Antibody Fv designs against a bacterial Knr4/Smi1-like domain-containing protein

The target is a bacterial Knr4/Smi1-like domain-containing protein, whose residues appear without a prefix: MREIFEKYRLPKAYIDFLHKNKNGISQALFNAKDCKNYDGGAFYDLWNEDMLLEETFSDGPNYQIPLNIIDEIVIDSHEPSFFDEQMVKNMFAIGLSDSGFLCFNPHDNSLCVLHSDGFLTTIAPSFEFFINNIKRQ

The starting Fv has heavy (H:) and light (L:) chains, each numbered sequentially: VH: EVKLLESGGGLVQPGGSQKLSCAASGFTFRFHNMSWVRQAPGKGLEWIGEIKIRPGTKNYTPSLKDKFIISRDNAKNTLYLQMSKVRSEDTALYYCARSRFGGVGYWGQGTTLTVSS VL: DIVMTQAAFSNPVTLGTSASISCRSSKSVQESDGHVNVYWYLQKPGQSPQLLIYQLSNLASGVPDRFSSSGSGTDFTLRISRVEAEDVGVYYCAQYDDDLYTFGGGTKLEIK

Modelled complex:
Amino acid sequence: MREIFEKYRLPKAYIDFLHKNKNGISQALFNAKDCKNYDGGAFYDLWNEDMLLEETFSDGPNYQIPLNIIDEIVIDSHEPSFFDEQMVKNMFAIGLSDSGFLCFNPHDNSLCVLHSDGFLTTIAPSFEFFINNIKRQ
Amino acid sequence: EVKLLESGGGLVQPGGSQKLSCAASGFTFRFHNMSWVRQAPGKGLEWIGEIKIRPGTKNYTPSLKDKFIISRDNAKNTLYLQMSKVRSEDTALYYCARSRFGGVGYWGQGTTLTVSS
Amino acid sequence: DIVMTQAAFSNPVTLGTSASISCRSSKSVQESDGHVNVYWYLQKPGQSPQLLIYQLSNLASGVPDRFSSSGSGTDFTLRISRVEAEDVGVYYCAQYDDDLYTFGGGTKLEIK
């Protein structure tokens, strides 16, 4: 895991979360800052270290966005010019939203959702902001 | 190419149970929300519910919540609809659907359930 | 608990002219994840529904640009600028909000 943390330049708050939360978090409730939400948020699952290394979605570890998903997103996208394939290849997935991967943006480590239809939605400015503002089930 | 093939329809007695299946191919099944929609003869579309990519996350039209159970088997690329205590108003064409752009996007051809005495 | 209301029939139109189909929600459709989740479908006779418009005003891939959609709050409109014979069918609006997907009753497009 240390080599992975360095390669993706993961934020300390997330690394600390992984060390302190060996089981991950199921159904974390969070209200995204820049989205209207009529009932106070959406649910997210945060993976533990074992789940990060599992191969649930392809023949690679879950923290990587797999090439087959990238290809499907390109096919499904109405506006492929907004899709940044190189950025997506450098994302680190930490869990799931209802509609896609919960990821770090590689440029600024903001927390975002890569939707299965190819849209990218920023939900928090940092993992520290996110983790300090969730409600657990 | 996204393909959705429903099966398991047919004739069912009132008060009976039925399980519909939807075989999916041409996409990464476990990365997509799936839904069931029905259409009674000569009527409009009625959303039954959905099952999301997050484990254990399902939503139903409130009036149908106690009648239907949606499940998925990601290893078999299959979506299911379990029905109980069926009545004549459950006679319909049942569509399997995959999410697209946050909505009901890709549709199968449907399977017909007929409830008769 | 949002109800989507459509008239059962459009005003009949002559081929090559424009048509409008209206849809009204019982409550304002809220943005979720930065999108207004209103959708339009066409069901041609004997066929499965097909997605025309997603997230208020975006054309689905393969849909001709003579289709367009607009609206805000509770009022939504689908427009067809040059109606062709293949456009015959039932048009459904729909919305997704509060974990519920709701279809309108459908509007049948009629040709004179």

All structures and binding changes described here are computational predictions, not observations.

The first design puts leucine in place of H:Phe31, which packs against Phe57, Ile69 and Phe101, and lysine in place of H:Arg98, which forms a salt bridge with Asp76. It adds leucine for H:Ser99 and tryptophan for L:Glu31, both peripheral. Predicted binding is weaker than for the starting incumbent. H:Leu31 no longer reaches Phe101 and H:Lys98 only grazes Asp76, suggesting that both shorter side chains fall short of their partners.

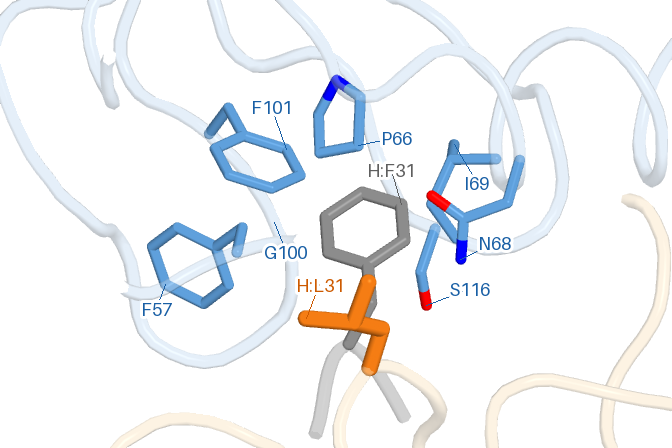
Leucine (orange) in place of H:Phe31 (gray), with target residues in blue, including Phe57, Ile69 and Phe101. Here and below, any dashes link polar atoms that lie close in one sampled model; the text follows the consensus of the predictions, so the two can differ.

The next design has glycine in place of H:Arg54, which lies along Phe43, Tyr44 and Leu96 and forms salt bridges with Asp45 and Asp98. Leucine replaces the peripheral H:Arg100, aspartate L:Glu31, and histidine L:Tyr54, which touches His78 and Phe119. Again predicted binding weakens. The pose shifts and L:His54 disengages, while glycine leaves the acidic pair without its partner, a likely cost.

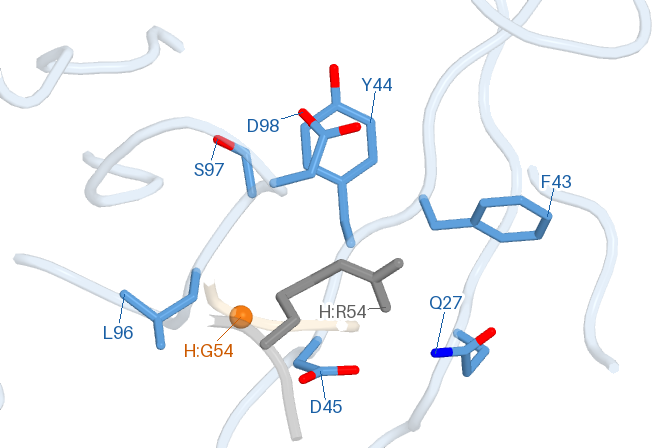
Glycine in place of H:Arg54, near Asp45, Leu96 and Asp98.

Glutamate in place of H:Arg54 comes with leucine for H:Lys52, another salt-bridge partner of Asp98, valine for H:Ile53, which contacts Asp98 through Gly100, and phenylalanine for H:Tyr106, which hydrogen-bonds to Asp76. Predicted binding is much weaker, and no reliable complex emerges. Removing two positive charges and adding a negative one probably makes this acidic site repulsive.

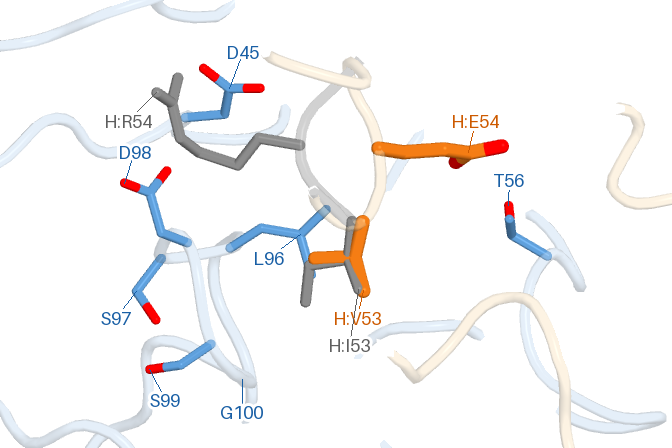
Glutamate in place of H:Arg54 and valine in place of H:Ile53, overlaid on the earlier pose near Asp45 and Asp98.

Histidine in place of H:Arg54 and glutamate in place of H:Arg98 alter two salt-bridging residues, alongside leucine for the hydrophobically packed H:Phe31 and arginine for the unengaged L:Asp98. The result is far weaker predicted binding, with an uncertain pose. Mostly neutral histidine is presumably a poor partner for aspartates, and glutamate could repel Asp76.

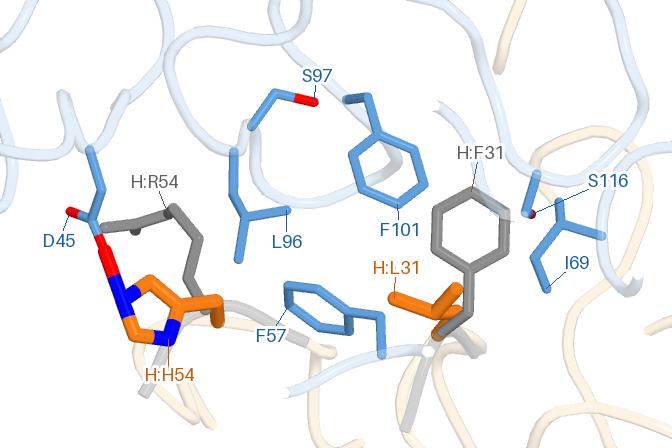
Histidine in place of H:Arg54 and leucine in place of H:Phe31, with Asp45, Phe57 and Ile69.

Another design puts alanine in place of H:Phe101, which packs against His78, Asp117 and Phe119. Leucine replaces L:Gln30, glutamine L:Glu31 and glycine L:Asp98, all at most marginal contacts. Binding is predicted to be weaker. Alanine keeps the backbone hydrogen bond to Asp117 and touches Phe82 and Phe119, but the pose moves and H:Thr28 loses its bond to Asn68. The missing ring may have steadied the orientation.

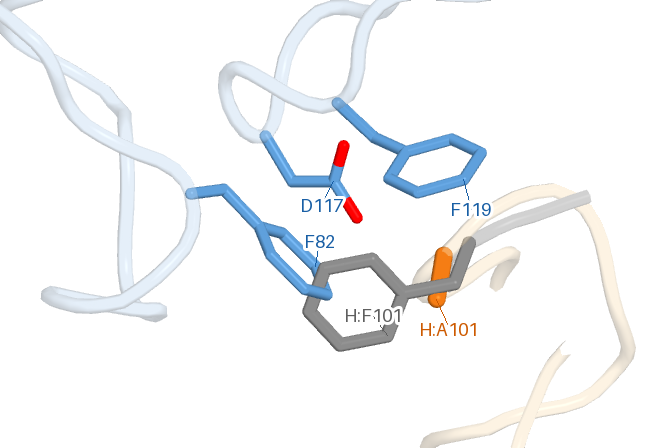
Alanine in place of H:Phe101, with the earlier binder overlaid, near Phe82, Asp117 and Phe119.

Glycine in place of H:Phe31 removes the ring beside Phe57, Ile69 and Phe101. It comes with aspartate for L:Glu31 and tyrosines for the unengaged L:Asn58 and for L:Leu59, whose backbone bonds to His78. Predicted binding is much weaker, and the Fv cannot be placed reliably. An unfilled hydrophobic patch is one plausible cause.

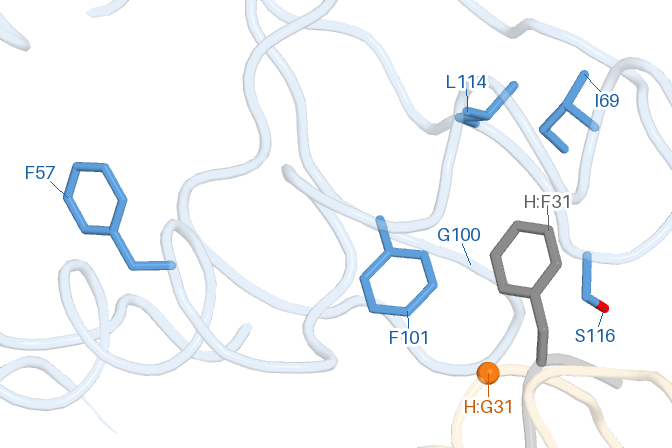
Glycine in place of H:Phe31, near Phe57, Ile69 and Phe101.

Leucine in place of H:Phe31 returns at that patch, with asparagine for H:Phe27, which brushes Glu72, arginine for L:Leu59, the His78 contact, and alanine for L:Asp98. Far weaker binding is predicted. In a shifted pose, H:Asn27 bonds to Asn68, but H:Thr28 loses that bond, H:Leu31 misses Phe57 and L:Arg59 disengages. H:Phe27 usually supports its loop from within, so its loss may also matter.

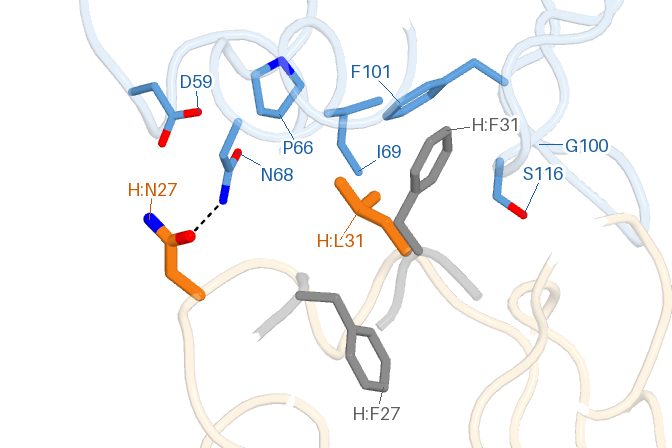
Leucine in place of H:Phe31 and asparagine in place of H:Phe27, near Pro66, Asn68 and Ile69.

The following design has isoleucine in place of H:Arg30 and arginine in place of H:Phe31, both contacts of Phe57. Serine replaces H:Asn33, which bonds to the Asp98 backbone, and glycine replaces H:Arg98, the partner of Asp76. Predicted binding is far weaker, with no dependable pose. A charge at H:31 probably suits its nonpolar surroundings poorly.

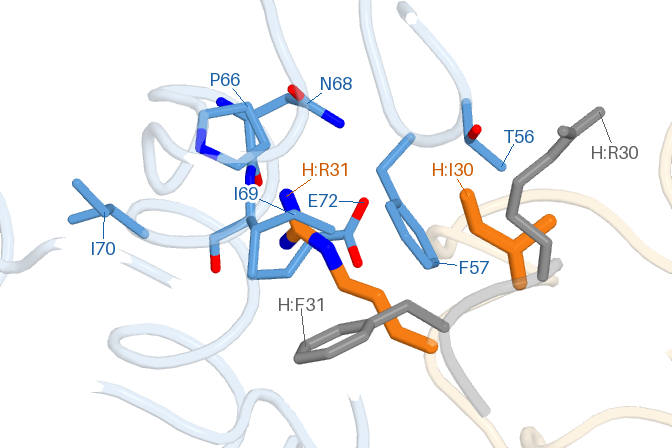
Arginine in place of H:Phe31 and isoleucine in place of H:Arg30, overlaid on the earlier pose near Phe57 and Ile69.

Four light-chain residues without stable contacts change next: lysine in place of L:His35, histidine in place of L:Asp97, asparagine in place of L:Asp98 and glycine in place of L:Asp99. Predicted binding is stronger, and this design becomes the incumbent. L:His97 hydrogen-bonds to Asp39, L:Asn98 to the backbones of Asn37 and Asp39, and H:Lys52 to Tyr38. Removing three negative charges plausibly lets the third light-chain loop approach Asp39.

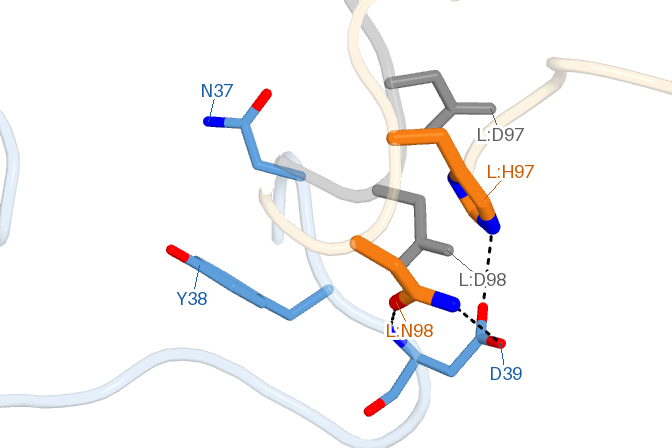
Asparagine in place of L:Asp98 and histidine in place of L:Asp97, with Asn37, Tyr38 and Asp39.

On this background, tryptophan in place of H:Arg30, which touches Phe57, accompanies valine for H:Lys52, the partner of Tyr38 and Asp98. Aspartate replaces L:Glu31 and glutamate L:Asp33, both peripheral. Stronger predicted binding makes this the incumbent, with all four substitutions kept. The pose shifts, H:Trp30 spans Phe57, Ile69 and Phe101, L:Glu33 lies against Thr121 and Ile123, and H:Ile53 gains a backbone bond to Asp98. Broader hydrophobic packing may outweigh the lost salt bridge, although no substitution is isolated.

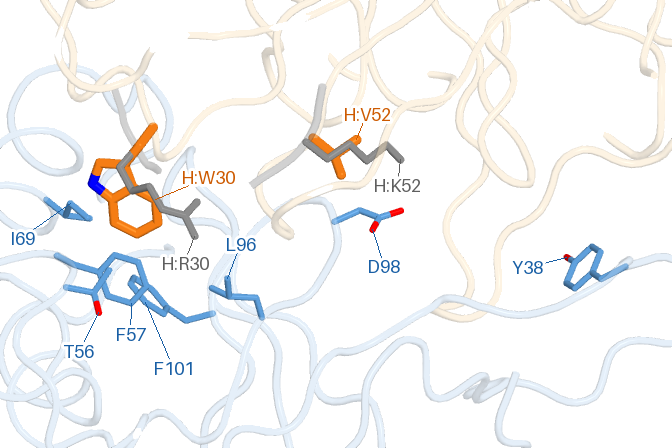
Tryptophan in place of H:Arg30 and valine in place of H:Lys52, with Phe57, Ile69, Asp98 and Phe101.

Glutamine in place of the salt-bridging H:Arg54 is then combined with lysine for L:Ser32, which now makes backbone bonds with Ala32 and Lys33. Isoleucine replaces H:Phe31, beside Ile69 and Phe101, and alanine the unengaged H:Gly26. Binding is predicted to be much weaker. H:Ile31 keeps most of the packing, but L:Lys32 detaches and H:Gln54 forms no salt bridges, the likelier causes.

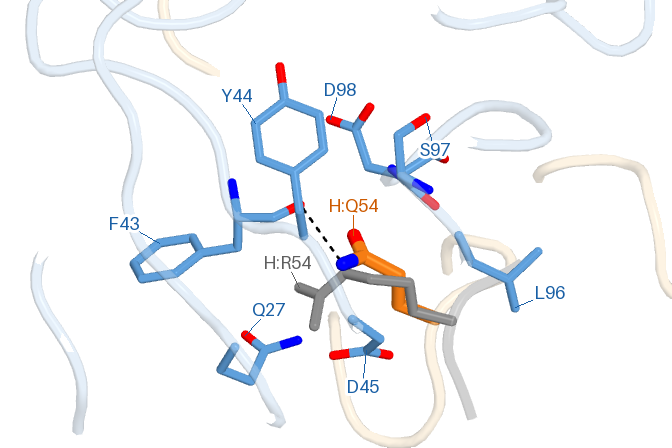
Glutamine in place of H:Arg54, near Phe43, Asp45 and Asp98.

The same glutamine in place of H:Arg54 is paired with lysine for H:Thr28, which bonds to Asn68 and Glu72, serine for H:Val52, beside Asp98, and leucine for H:Phe101, beside Asp117. Predicted binding is weaker. The salt bridges and threonine's side-chain bonds vanish, and H:Trp30 slips off Ile69 and Phe101. Retaining L:Ser32 may explain the milder decline.

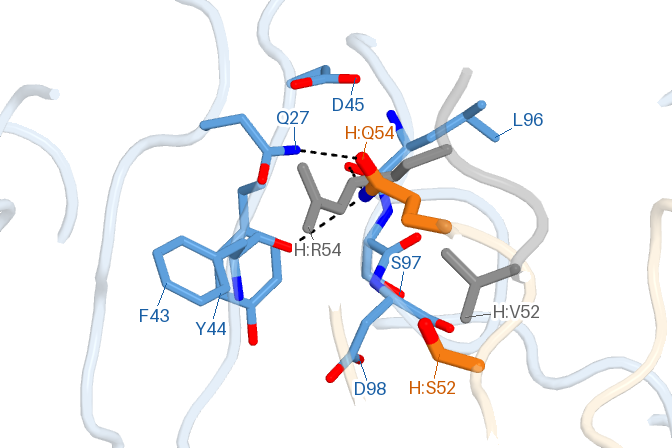
Glutamine in place of H:Arg54 and serine in place of H:Val52, near Asp45, Ser97 and Asp98.

Leucine in place of H:Trp30 and histidine in place of H:Phe31 alter both rings on Ile69 and Phe101, while lysine replaces the now unengaged L:Tyr54 and glutamine the peripheral L:Ser61. Predicted binding is far weaker and the pose is unresolved. A smaller, more polar pair probably covers the patch poorly.

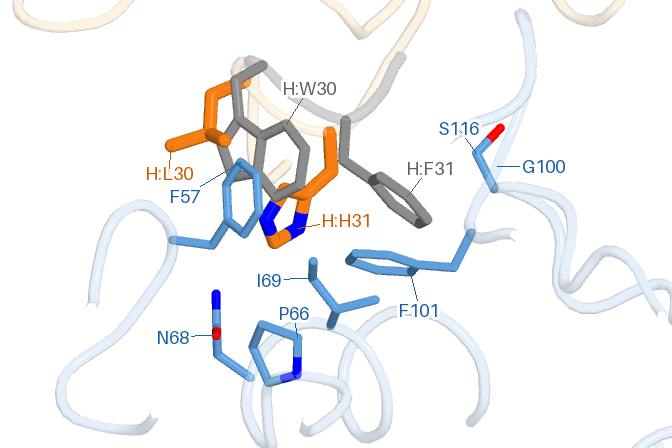
Histidine in place of H:Phe31 and leucine in place of H:Trp30, overlaid on the earlier pose near Phe57, Ile69 and Phe101.

Serine in place of H:Arg54 and arginine in place of H:Asn33 change two partners of Asp98. Tyrosine replaces H:Thr28, bonded to Asn68 and Glu72, and methionine L:Ser32, bonded to Ala32 and Lys33. Much weaker binding is predicted. All four lose hydrogen bonds or salt bridges, and H:Arg33 scarcely reaches Asp98, suggesting that the charge needs precise placement.

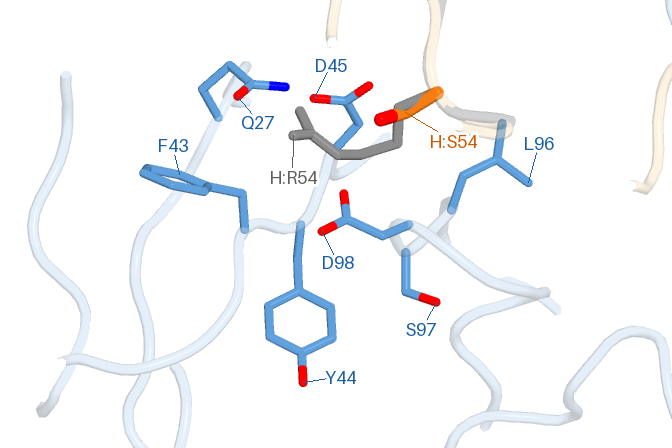
Serine in place of H:Arg54, near Asp45, Ser97 and Asp98.

Aspartate in place of H:Ile53, which packs against Leu96 and Ser99, comes with proline for H:Ser99, lysine for H:Arg100 and aspartate for L:Gly34, all marginal contacts. Predicted binding is much weaker. H:Asp53 makes only glancing contact, and H:Arg54 loses its packing against Asp45. Repulsion from Asp98 is plausible, though proline may also distort its loop.

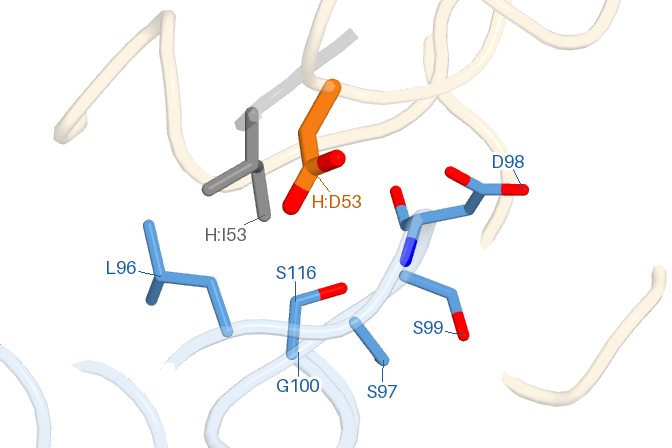
Aspartate in place of H:Ile53, near Leu96, Asp98 and Ser99.

Asparagine in place of the salt-bridging H:Arg54 and leucine in place of the backbone-bonded L:Ser32 join methionine for H:Val52, beside Asp98, and tyrosine for H:His32, which bonds to Glu72 and Ser116. The prediction is far weaker binding. The pose shifts, H:Tyr32 bonds only to Glu72, and L:Leu32 lacks serine's backbone bonds. Short, neutral asparagine hardly touches the aspartates, probably adding to the loss.

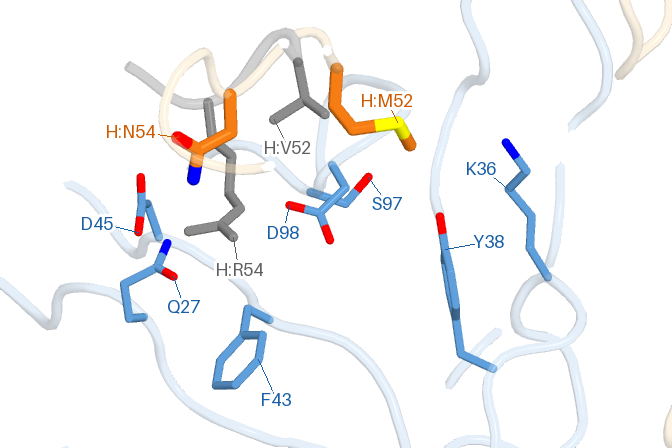
Asparagine in place of H:Arg54 and methionine in place of H:Val52, near Asp45 and Asp98.

A related design repeats the substitutions at H:His32, H:Arg54 and L:Ser32, with tyrosine in place of H:Phe31, which packs against Ile69, Gly100, Phe101 and Ser116. Predicted binding is again far weaker. H:Tyr31 preserves that packing and bonds to the Leu114 backbone, and H:Asn54 bonds to Asp45. The shared substitutions are therefore the likelier cause.

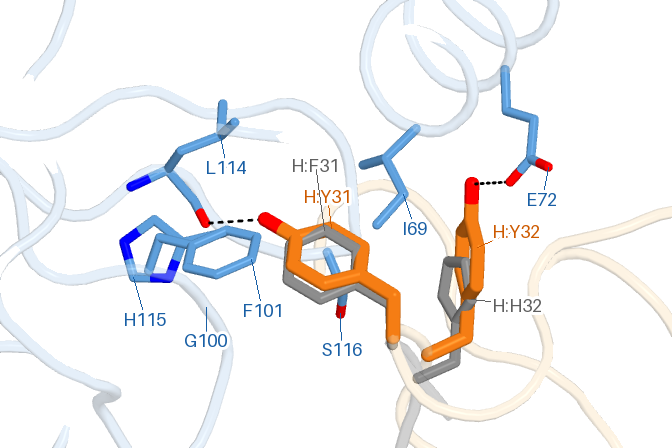
Tyrosines in place of H:Phe31 and H:His32, with Ile69, Glu72, Phe101 and Leu114.

The best design is the tenth, which retains the ninth's substitutions and has a confidently modelled interface and far stronger predicted binding than the start: VH: EVKLLESGGGLVQPGGSQKLSCAASGFTFWFHNMSWVRQAPGKGLEWIGEIVIRPGTKNYTPSLKDKFIISRDNAKNTLYLQMSKVRSEDTALYYCARSRFGGVGYWGQGTTLTVSS VL: DIVMTQAAFSNPVTLGTSASISCRSSKSVQDSEGKVNVYWYLQKPGQSPQLLIYQLSNLASGVPDRFSSSGSGTDFTLRISRVEAEDVGVYYCAQYHNGLYTFGGGTKLEIK

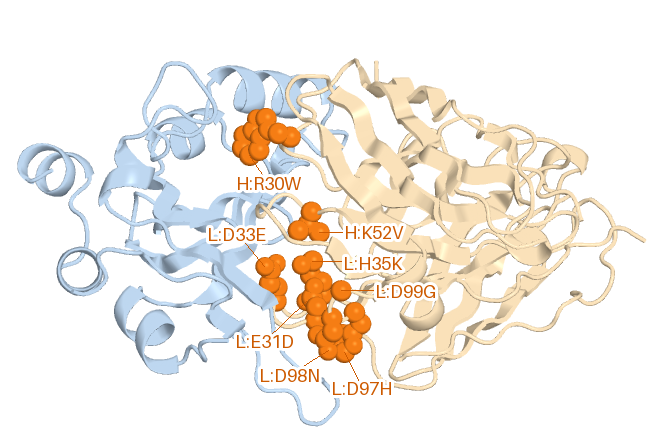
The final complex, with the target pale blue, the binder pale orange and substituted side chains as orange spheres.

The predictions favor large aromatics at H:30 and H:31 over Phe57, Ile69 and Phe101, a hydrophobic H:53 against Leu96, and arginine at H:54 reaching Asp45 and Asp98. Around these, H:Thr28 and H:His32 bond to Glu72, H:Asn33 to the Asp98 backbone, and the H:Phe101 backbone to Asp117. On the light chain, they favor a small residue at L:32, whose backbone pairs with Ala32 and Lys33, and an uncharged third loop near Asp39. They disfavor acidic residues at H:53 or H:54, short neutral ones at H:54, smaller or charged ones at H:31, and bulk at L:32. Because substitutions always come in groups, each preference remains an inference.